# Sequence edits in a minibinder against D,D-heptose 1,7-bisphosphate phosphatase

Target, D,D-heptose 1,7-bisphosphate phosphatase: MADKISAVFLDRDGVVNKKIEMDYVKKWDEFEFLPDAISAIKLINDKNIPVYLITNQSGIGRGKMTQKALDIVHQKMGGALAKEGAHIDEIFVCPHAPEDNCDCRKPKPGLLLQAKEKYPEIDFKNSWFIGDSQIDVEAGKAVGCRTYLLKTSESLMKVVESLNL

Starting minibinder: MFRRLAFRRAMALLYMGPSEDAEEVKRRAEAMARDPGSVTPERIREIVALLERKEREAGSEPAREWYGNLRRAFEEVLREYEEEERRRRQ

Predicted starting complex, target first:
Amino acid sequence: MADKISAVFLDRDGVVNKKIEMDYVKKWDEFEFLPDAISAIKLINDKNIPVYLITNQSGIGRGKMTQKALDIVHQKMGGALAKEGAHIDEIFVCPHAPEDNCDCRKPKPGLLLQAKEKYPEIDFKNSWFIGDSQIDVEAGKAVGCRTYLLKTSESLMKVVESLNL
Amino acid sequence: MFRRLAFRRAMALLYMGPSEDAEEVKRRAEAMARDPGSVTPERIREIVALLERKEREAGSEPAREWYGNLRRAFEEVLREYEEEERRRRQ
């Protein structure tokens, strides 16, 4: 059995960028990378392991922001990553409010299944899902990922260094 | 495959942008991704030229910044080919 890690899935808010209490990142001014997040992503990139974001963005479904606004945030995030030689291979977004009863919002695994559909080489049992919320752990376990619940006191870089990638 | 990291970075950035504005670039890059043996400096230069034009003609600062970042990403792909060629001559 090959033990090489197939993919790393990351939550966005609280893992890559600072979470805004009781609100959304709606524009670039409100986006702040967490310390060492770019370095952690670059470390995964340098191991030639794909990195995918799996993110609930219910601000869209609730009418608090537009898809176009989110696209601009992600474009600028990608540019900042690229300046440091890092990248996120793709971002999978659930735009729905919880009351929409969609199939994609975490803790349901729909976004992970979308990633697998687009990238069939993903092997969930040899993949990590790192998130800051129990809904991330539940979504990852639903498809058989290894899961890590990131504490607010932990740096993503230290966690990634501790994984056997 | 590992020596194609710059190409993967360029594709990652391409997918973060609005697809309509860069559809021709996306079409060309995806064709090369499906057939890695088809990736050549000439094809990359063609993409860079398209991106240069899009960057000049961009109607907003976010679009201009994105096309510029994307152009630089594909220029890095070209530099990887050039670096490999130089190593082979030593």

All structures and effects of sequence changes described here are inferred from a predictive model rather than measured.

## 1. R9W

Arg9, in the binder's first helix, hydrogen-bonds to the backbone of target Gly85 and rests against Gly85 and His87. With R9W, computed binding goes down sharply, and the starting design remains the running best. The model finds no reliable placement for the variant. A rigid indole probably cannot stand in for a slender, flexible chain with a charged tip.

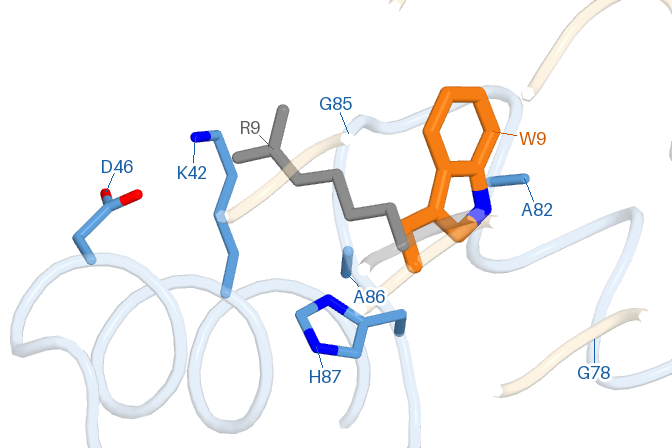
R9W (old side chain gray, new orange) near target Lys42, Gly85 and His87 (blue). The close-ups each come from a single predicted structure, whose polar contacts are dashed; the description keeps to bonds found in a majority of the models.

## 2. W66Y

Trp66, in the binder's fourth helix, lies against target Gln75. W66Y is predicted to boost binding and joins the running best. Tyr66 keeps that contact, while binder Leu13 now reaches target Ala82 and the backbone of binder Pro62 hydrogen-bonds to Gln75. The smaller ring may let both helices settle closer.

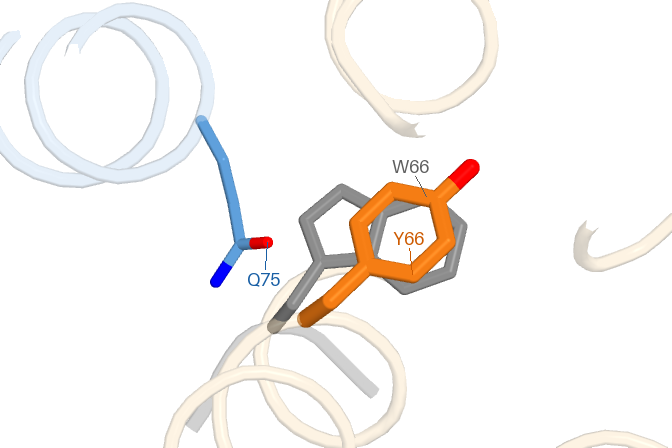
W66Y beside target Gln75.

## 3. R9I

R9I replaces binder Arg9, which still meets target Gly85 and His87 and also lies near the like-charged Lys42. The design is far less likely to bind, by the model, and is set aside. Its position on the target is uncertain. Isoleucine removes the possible repulsion, but presumably lacks the reach and polar tip this site needs.

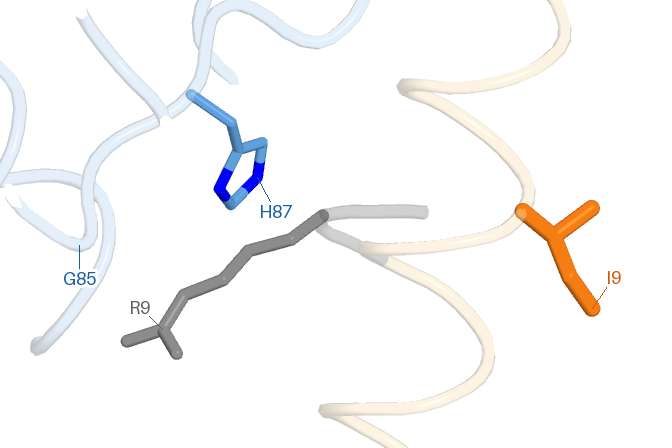
R9I overlaid on the earlier pose, with target Gly85 and His87.

## 4. E65R

Glu65, in the binder's fourth helix, forms a salt bridge with target Lys76. Reversing its charge with E65R brings a large predicted loss, so Glu65 stays. No dependable bound arrangement emerges, plausibly because an attraction has become a repulsion.

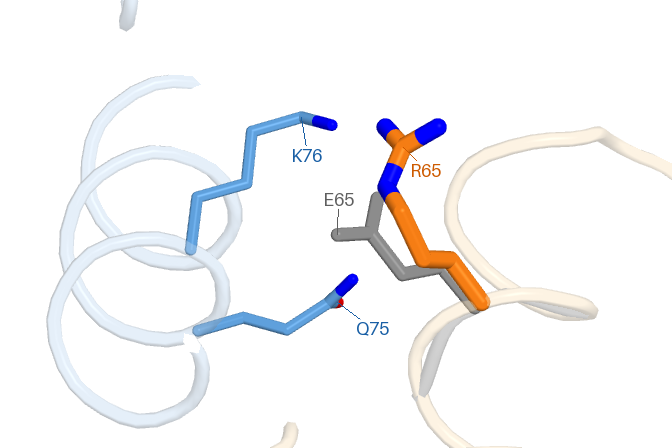
E65R overlaid on the earlier pose, with target Gln75 and Lys76.

## 5. Y15R

Tyr15, in the binder's first helix, only grazes target Asp89, Glu90, Lys118 and Tyr119. Y15R is predicted to be harmless but no improvement, and is not kept. Arg15 hydrogen-bonds to Tyr119 but sits near the positive Lys118, and binder Arg9 loses its bond to target Gly85. These effects may cancel.

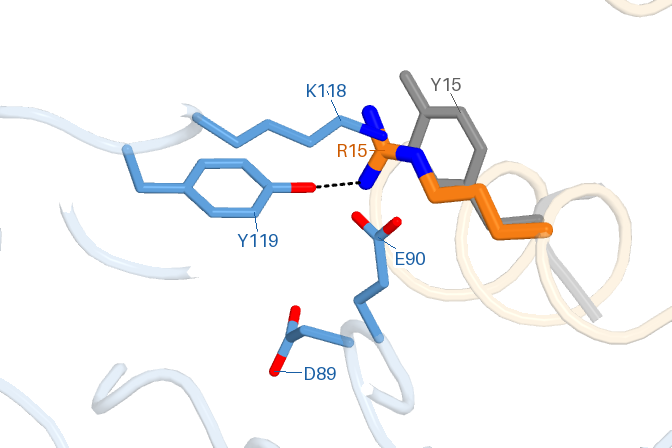
Y15R among target Asp89, Glu90, Lys118 and Tyr119.

## 6. R9K

R9K substitutes another basic residue for binder Arg9, which contacts target Gly85 and His87. Computed binding hardly moves, and arginine is retained. Lys9 lies against His87 without the Gly85 hydrogen bond. Elsewhere, binder Pro18 meets target Asp71 and binder Arg8 stops packing on His87. A long, flexible, positive side chain appears to matter more than that particular hydrogen bond.

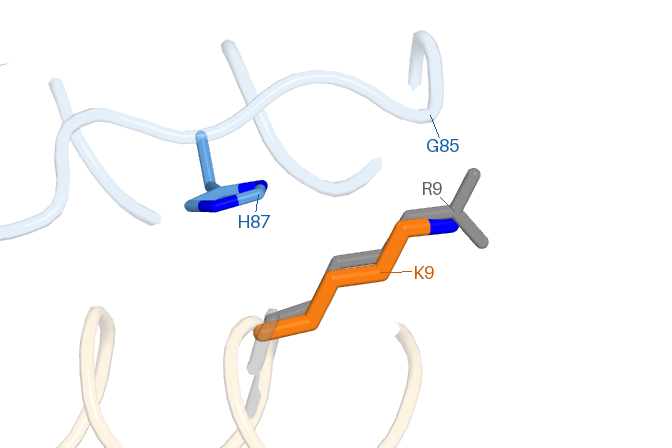
R9K next to target Gly85 and His87.

## 7. R8Y

Arg8, in the binder's first helix, forms a salt bridge with target Asp89, hydrogen-bonds to Asn48 and leans on His87. R8Y is predicted to diminish binding greatly and is dropped. The model cannot place this binder with confidence. Tyrosine offers a ring for packing but no charge, so the missing salt bridge is a likely cause.

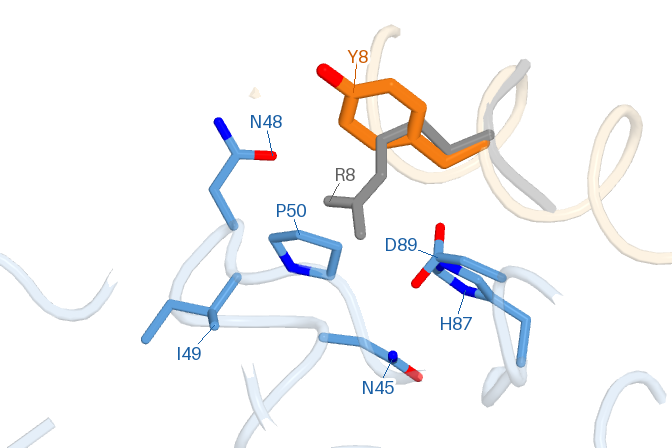
R8Y overlaid on the earlier pose, with target Asn48, His87 and Asp89.

## 8. R8Q

R8Q puts a neutral amide in place of binder Arg8, the partner of target Asn48, His87 and Asp89. Computed binding goes down steeply, and Arg8 stays. Again the bound position is unresolved. Glutamine is polar and not bulky, which suggests that the site needs arginine's charge and reach.

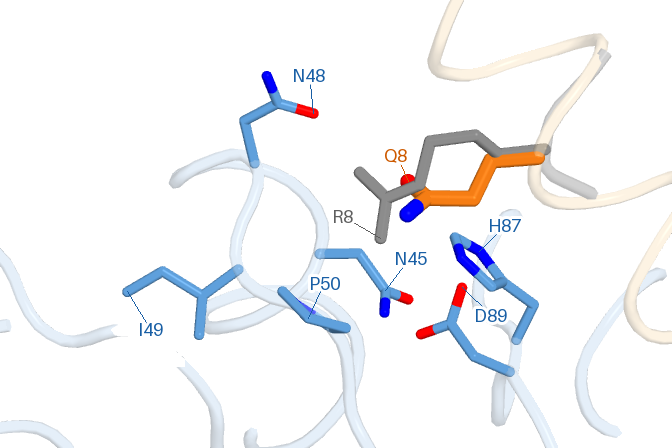
R8Q overlaid on the earlier pose, with target Asn48, His87 and Asp89.

## 9. P62V

Pro62, in the binder's fourth helix, hydrogen-bonds through its backbone to target Gln75. P62V yields a predicted gain and is carried forward. Val62 preserves the bond and adds packing against target Ile72. This pairing of nonpolar side chains probably accounts for the benefit.

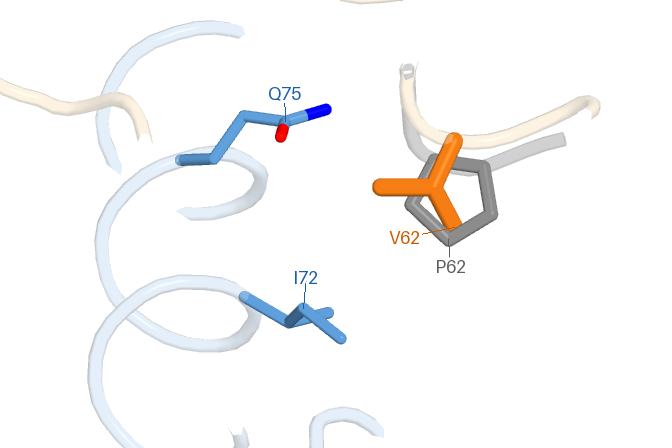
P62V with target Ile72 and Gln75.

## 10. M1L

Met1, at the binder's amino terminus, touches target Pro50. M1L leaves predicted binding about the same and is not adopted. Leu1 makes no consistent contact with the target, so the terminal contact seems dispensable.

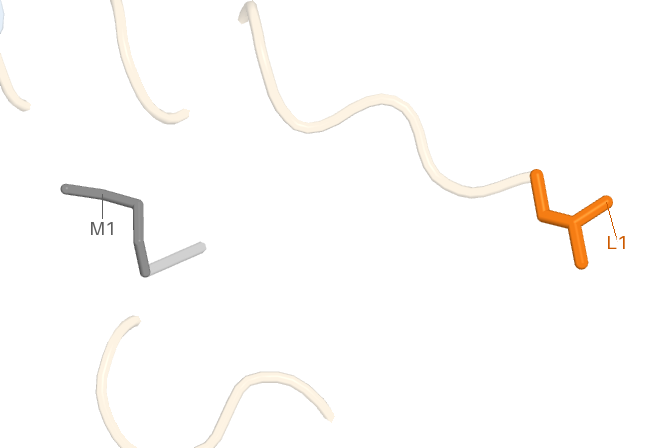
M1L with the old binder overlaid on the new pose and no target residue near enough to draw.

## 11. L13F

Leu13, in the binder's first helix, covers target Gly78 and Ala82. L13F is predicted to be harmful, so leucine remains. Phe13 holds on to Gly78 but not Ala82, and binder Arg8 no longer packs against target His87. These small target residues let a helix approach closely, and the larger ring may interfere with that fit.

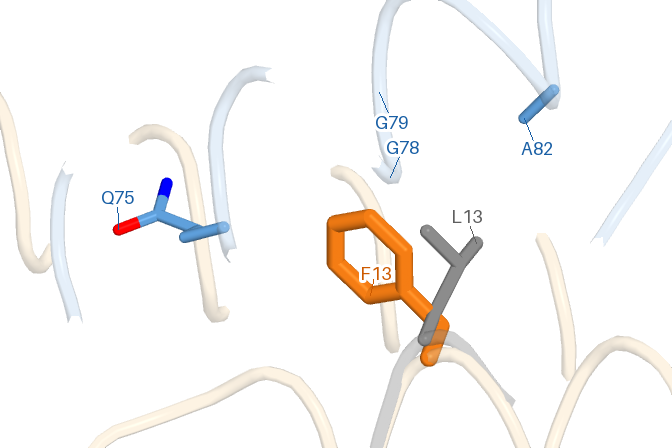
L13F facing target Gly78 and Ala82.

## 12. A12V

Ala12, in the binder's first helix, sits against target His87 and Asp89. With A12V the design is less likely to bind, by the model, and the edit is discarded. Val12 contacts target Ile88 and Asp89, while binder Arg9 reaches target Ala86 and binder Met16 reaches target Gln75. However, binder Arg8 loses its hydrogen bond to the target's Ile49 backbone, along with its bonding and packing at His87. The extra bulk seems to nudge the helix out of position.

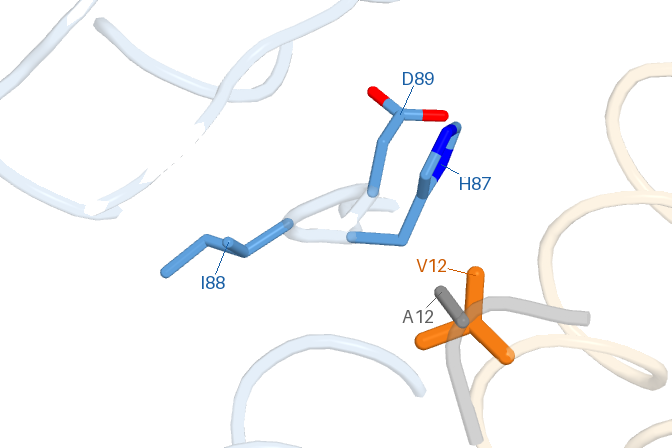
A12V against target His87, Ile88 and Asp89.

## 13. R9V

In the running best, binder Arg9 rests on target His87. R9V causes a large predicted loss and is not kept. Val9 touches both Ala82 and His87, but binder Arg8 loses its bond to the target's Ile49 backbone, and binder Tyr15 leaves target Glu90. As with tryptophan and isoleucine, nonpolar packing apparently cannot replace a long basic side chain.

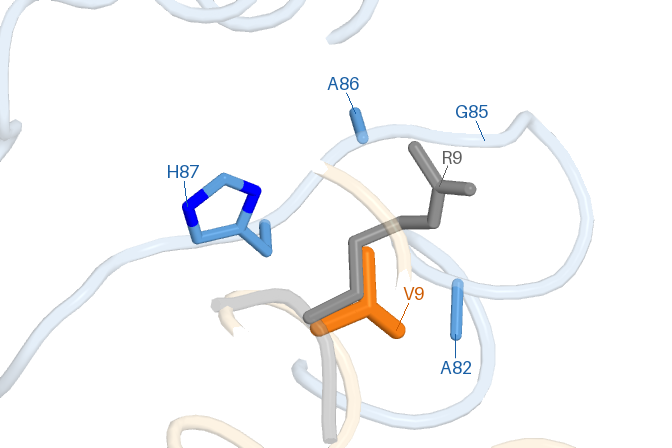
R9V near target Ala82 and His87.

## 14. E65Q

E65Q neutralizes binder Glu65, the salt-bridge partner of target Lys76, while keeping its shape. Computed binding goes down, so glutamate stays. Gln65 makes only slight contact with Lys76. Because the two side chains are so similar in size, the result points to the negative charge as the useful feature.

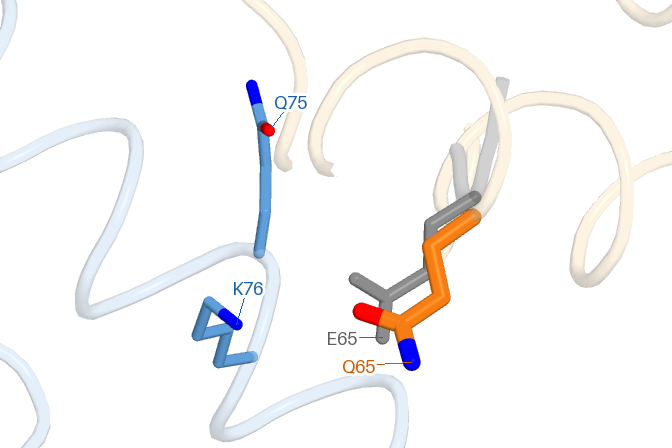
E65Q beside target Gln75 and Lys76.

## 15. A12G

A12G removes the methyl group of binder Ala12, which presses on target His87 and Asp89. The edit is predicted to be helpful and enters the running best. Gly12 just brushes Ile88 and Asp89, and binder Arg8 loses its hydrogen bond to His87, so the contacts alone do not explain the gain. Together with the valine result, it suggests that space is tight enough here to offset glycine's usual cost to helix stability.

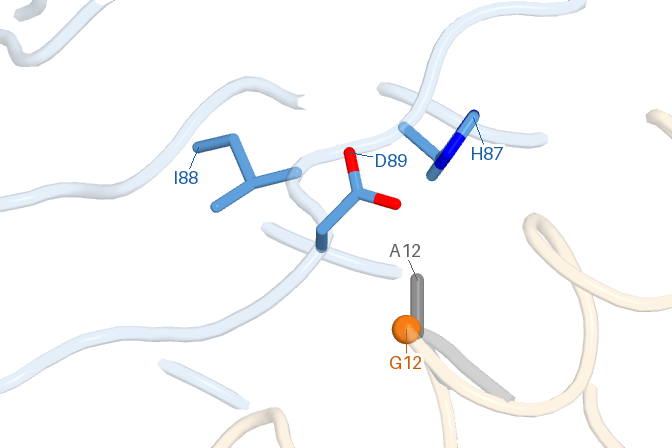
A12G facing target His87, Ile88 and Asp89.

## 16. L5N

Leu5, in the binder's first helix, packs against target Asn45. L5N is predicted to diminish binding and is left behind. Asn5 hydrogen-bonds to the Asn45 backbone instead. An exposed hydrogen bond competes with water and may be worth less than leucine's packing.

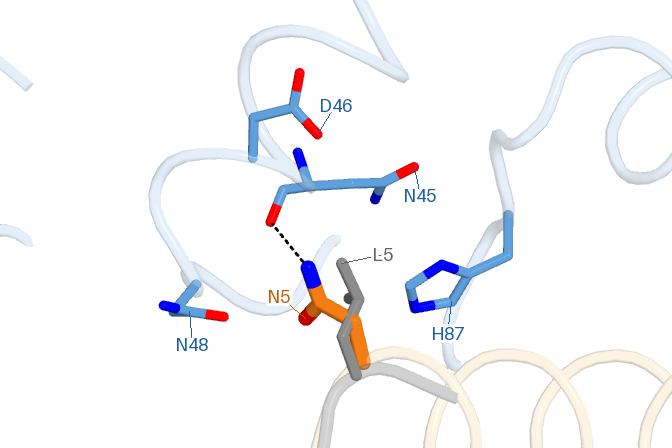
L5N near target Asn45, Asp46 and Asn48.

## 17. E65R

E65R is now applied to a running best that includes Val62 and Gly12, where binder Glu65 still pairs with target Lys76. The design is much less likely to bind, by the model, and Glu65 is retained. Arg65 finds no lasting target contact, and binder Val62 separates from target Ile72. Reversing the charge costs more than neutralizing it did, consistent with repulsion from Lys76.

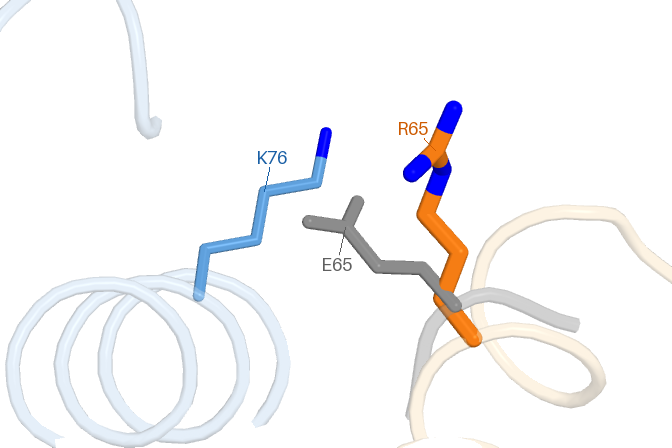
E65R beside target Lys76.

## 18. S19N

Ser19, in the loop after the binder's first helix, lightly touches target Gln75. S19N makes no appreciable difference to computed binding, and serine stays. Asn19 has the same marginal contact, suggesting that this position contributes little.

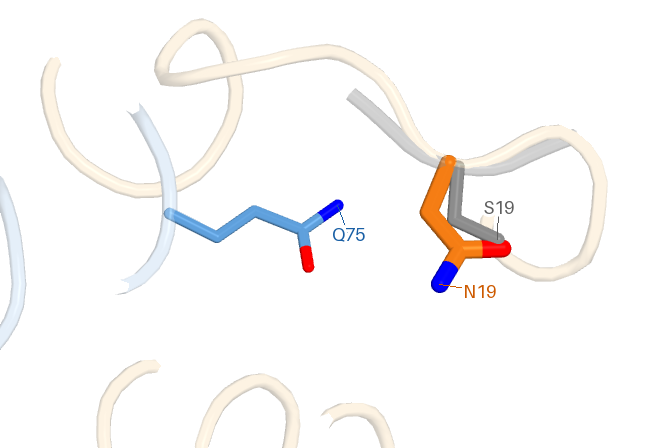
S19N near target Gln75.

## The best design and what the target favors

The best design is design 15, which combines W66Y, P62V and A12G. It is far more likely to bind than the starting design, by the model, and its interface is predicted with confidence.

Final sequence: MFRRLAFRRAMGLLYMGPSEDAEEVKRRAEAMARDPGSVTPERIREIVALLERKEREAGSEVAREYYGNLRRAFEEVLREYEEEERRRRQ

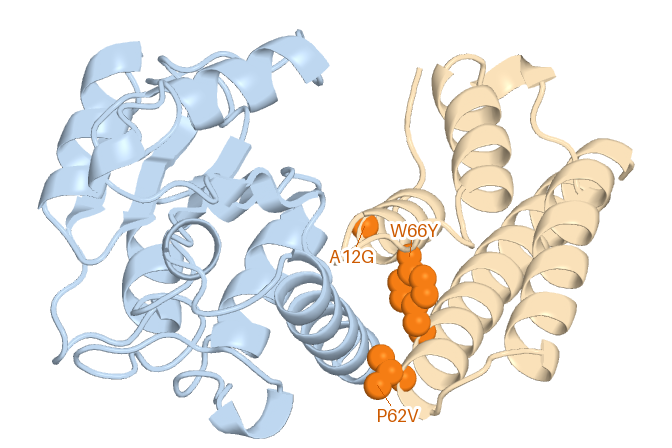
The final complex, with the target pale blue, the binder pale orange and the side chains that differ from the start as orange spheres.

Along the binder's first helix, the predictions favor arginine at position 8, which pairs with target Asp89, hydrogen-bonds to Asn48 and the Ile49 backbone, and packs on His87. Position 9, beside target Gly85 and His87, suits arginine or lysine. Position 12 does best as glycine, and leucine is preferred at position 5, against target Asn45, and at position 13, over target Gly78 and Ala82. In the following loop, binder Met16 packs against target His74, Gly78, Ile88 and Ile91, and the backbone of binder Gly17 bonds to target Gln75, although neither position was varied.

On the fourth helix, the predictions favor valine at position 62 against target Ile72, a negative charge at position 65 opposite target Lys76, and tyrosine over tryptophan at position 66 against target Gln75. Binder positions 1, 15 and 19 tolerate the substitutions tried. The changes to avoid, by the model, are removing the positive charge at 8 or 9, neutralizing or reversing the charge at 65, adding bulk at 12 or 13, and trading the leucine at 5 for a small polar residue.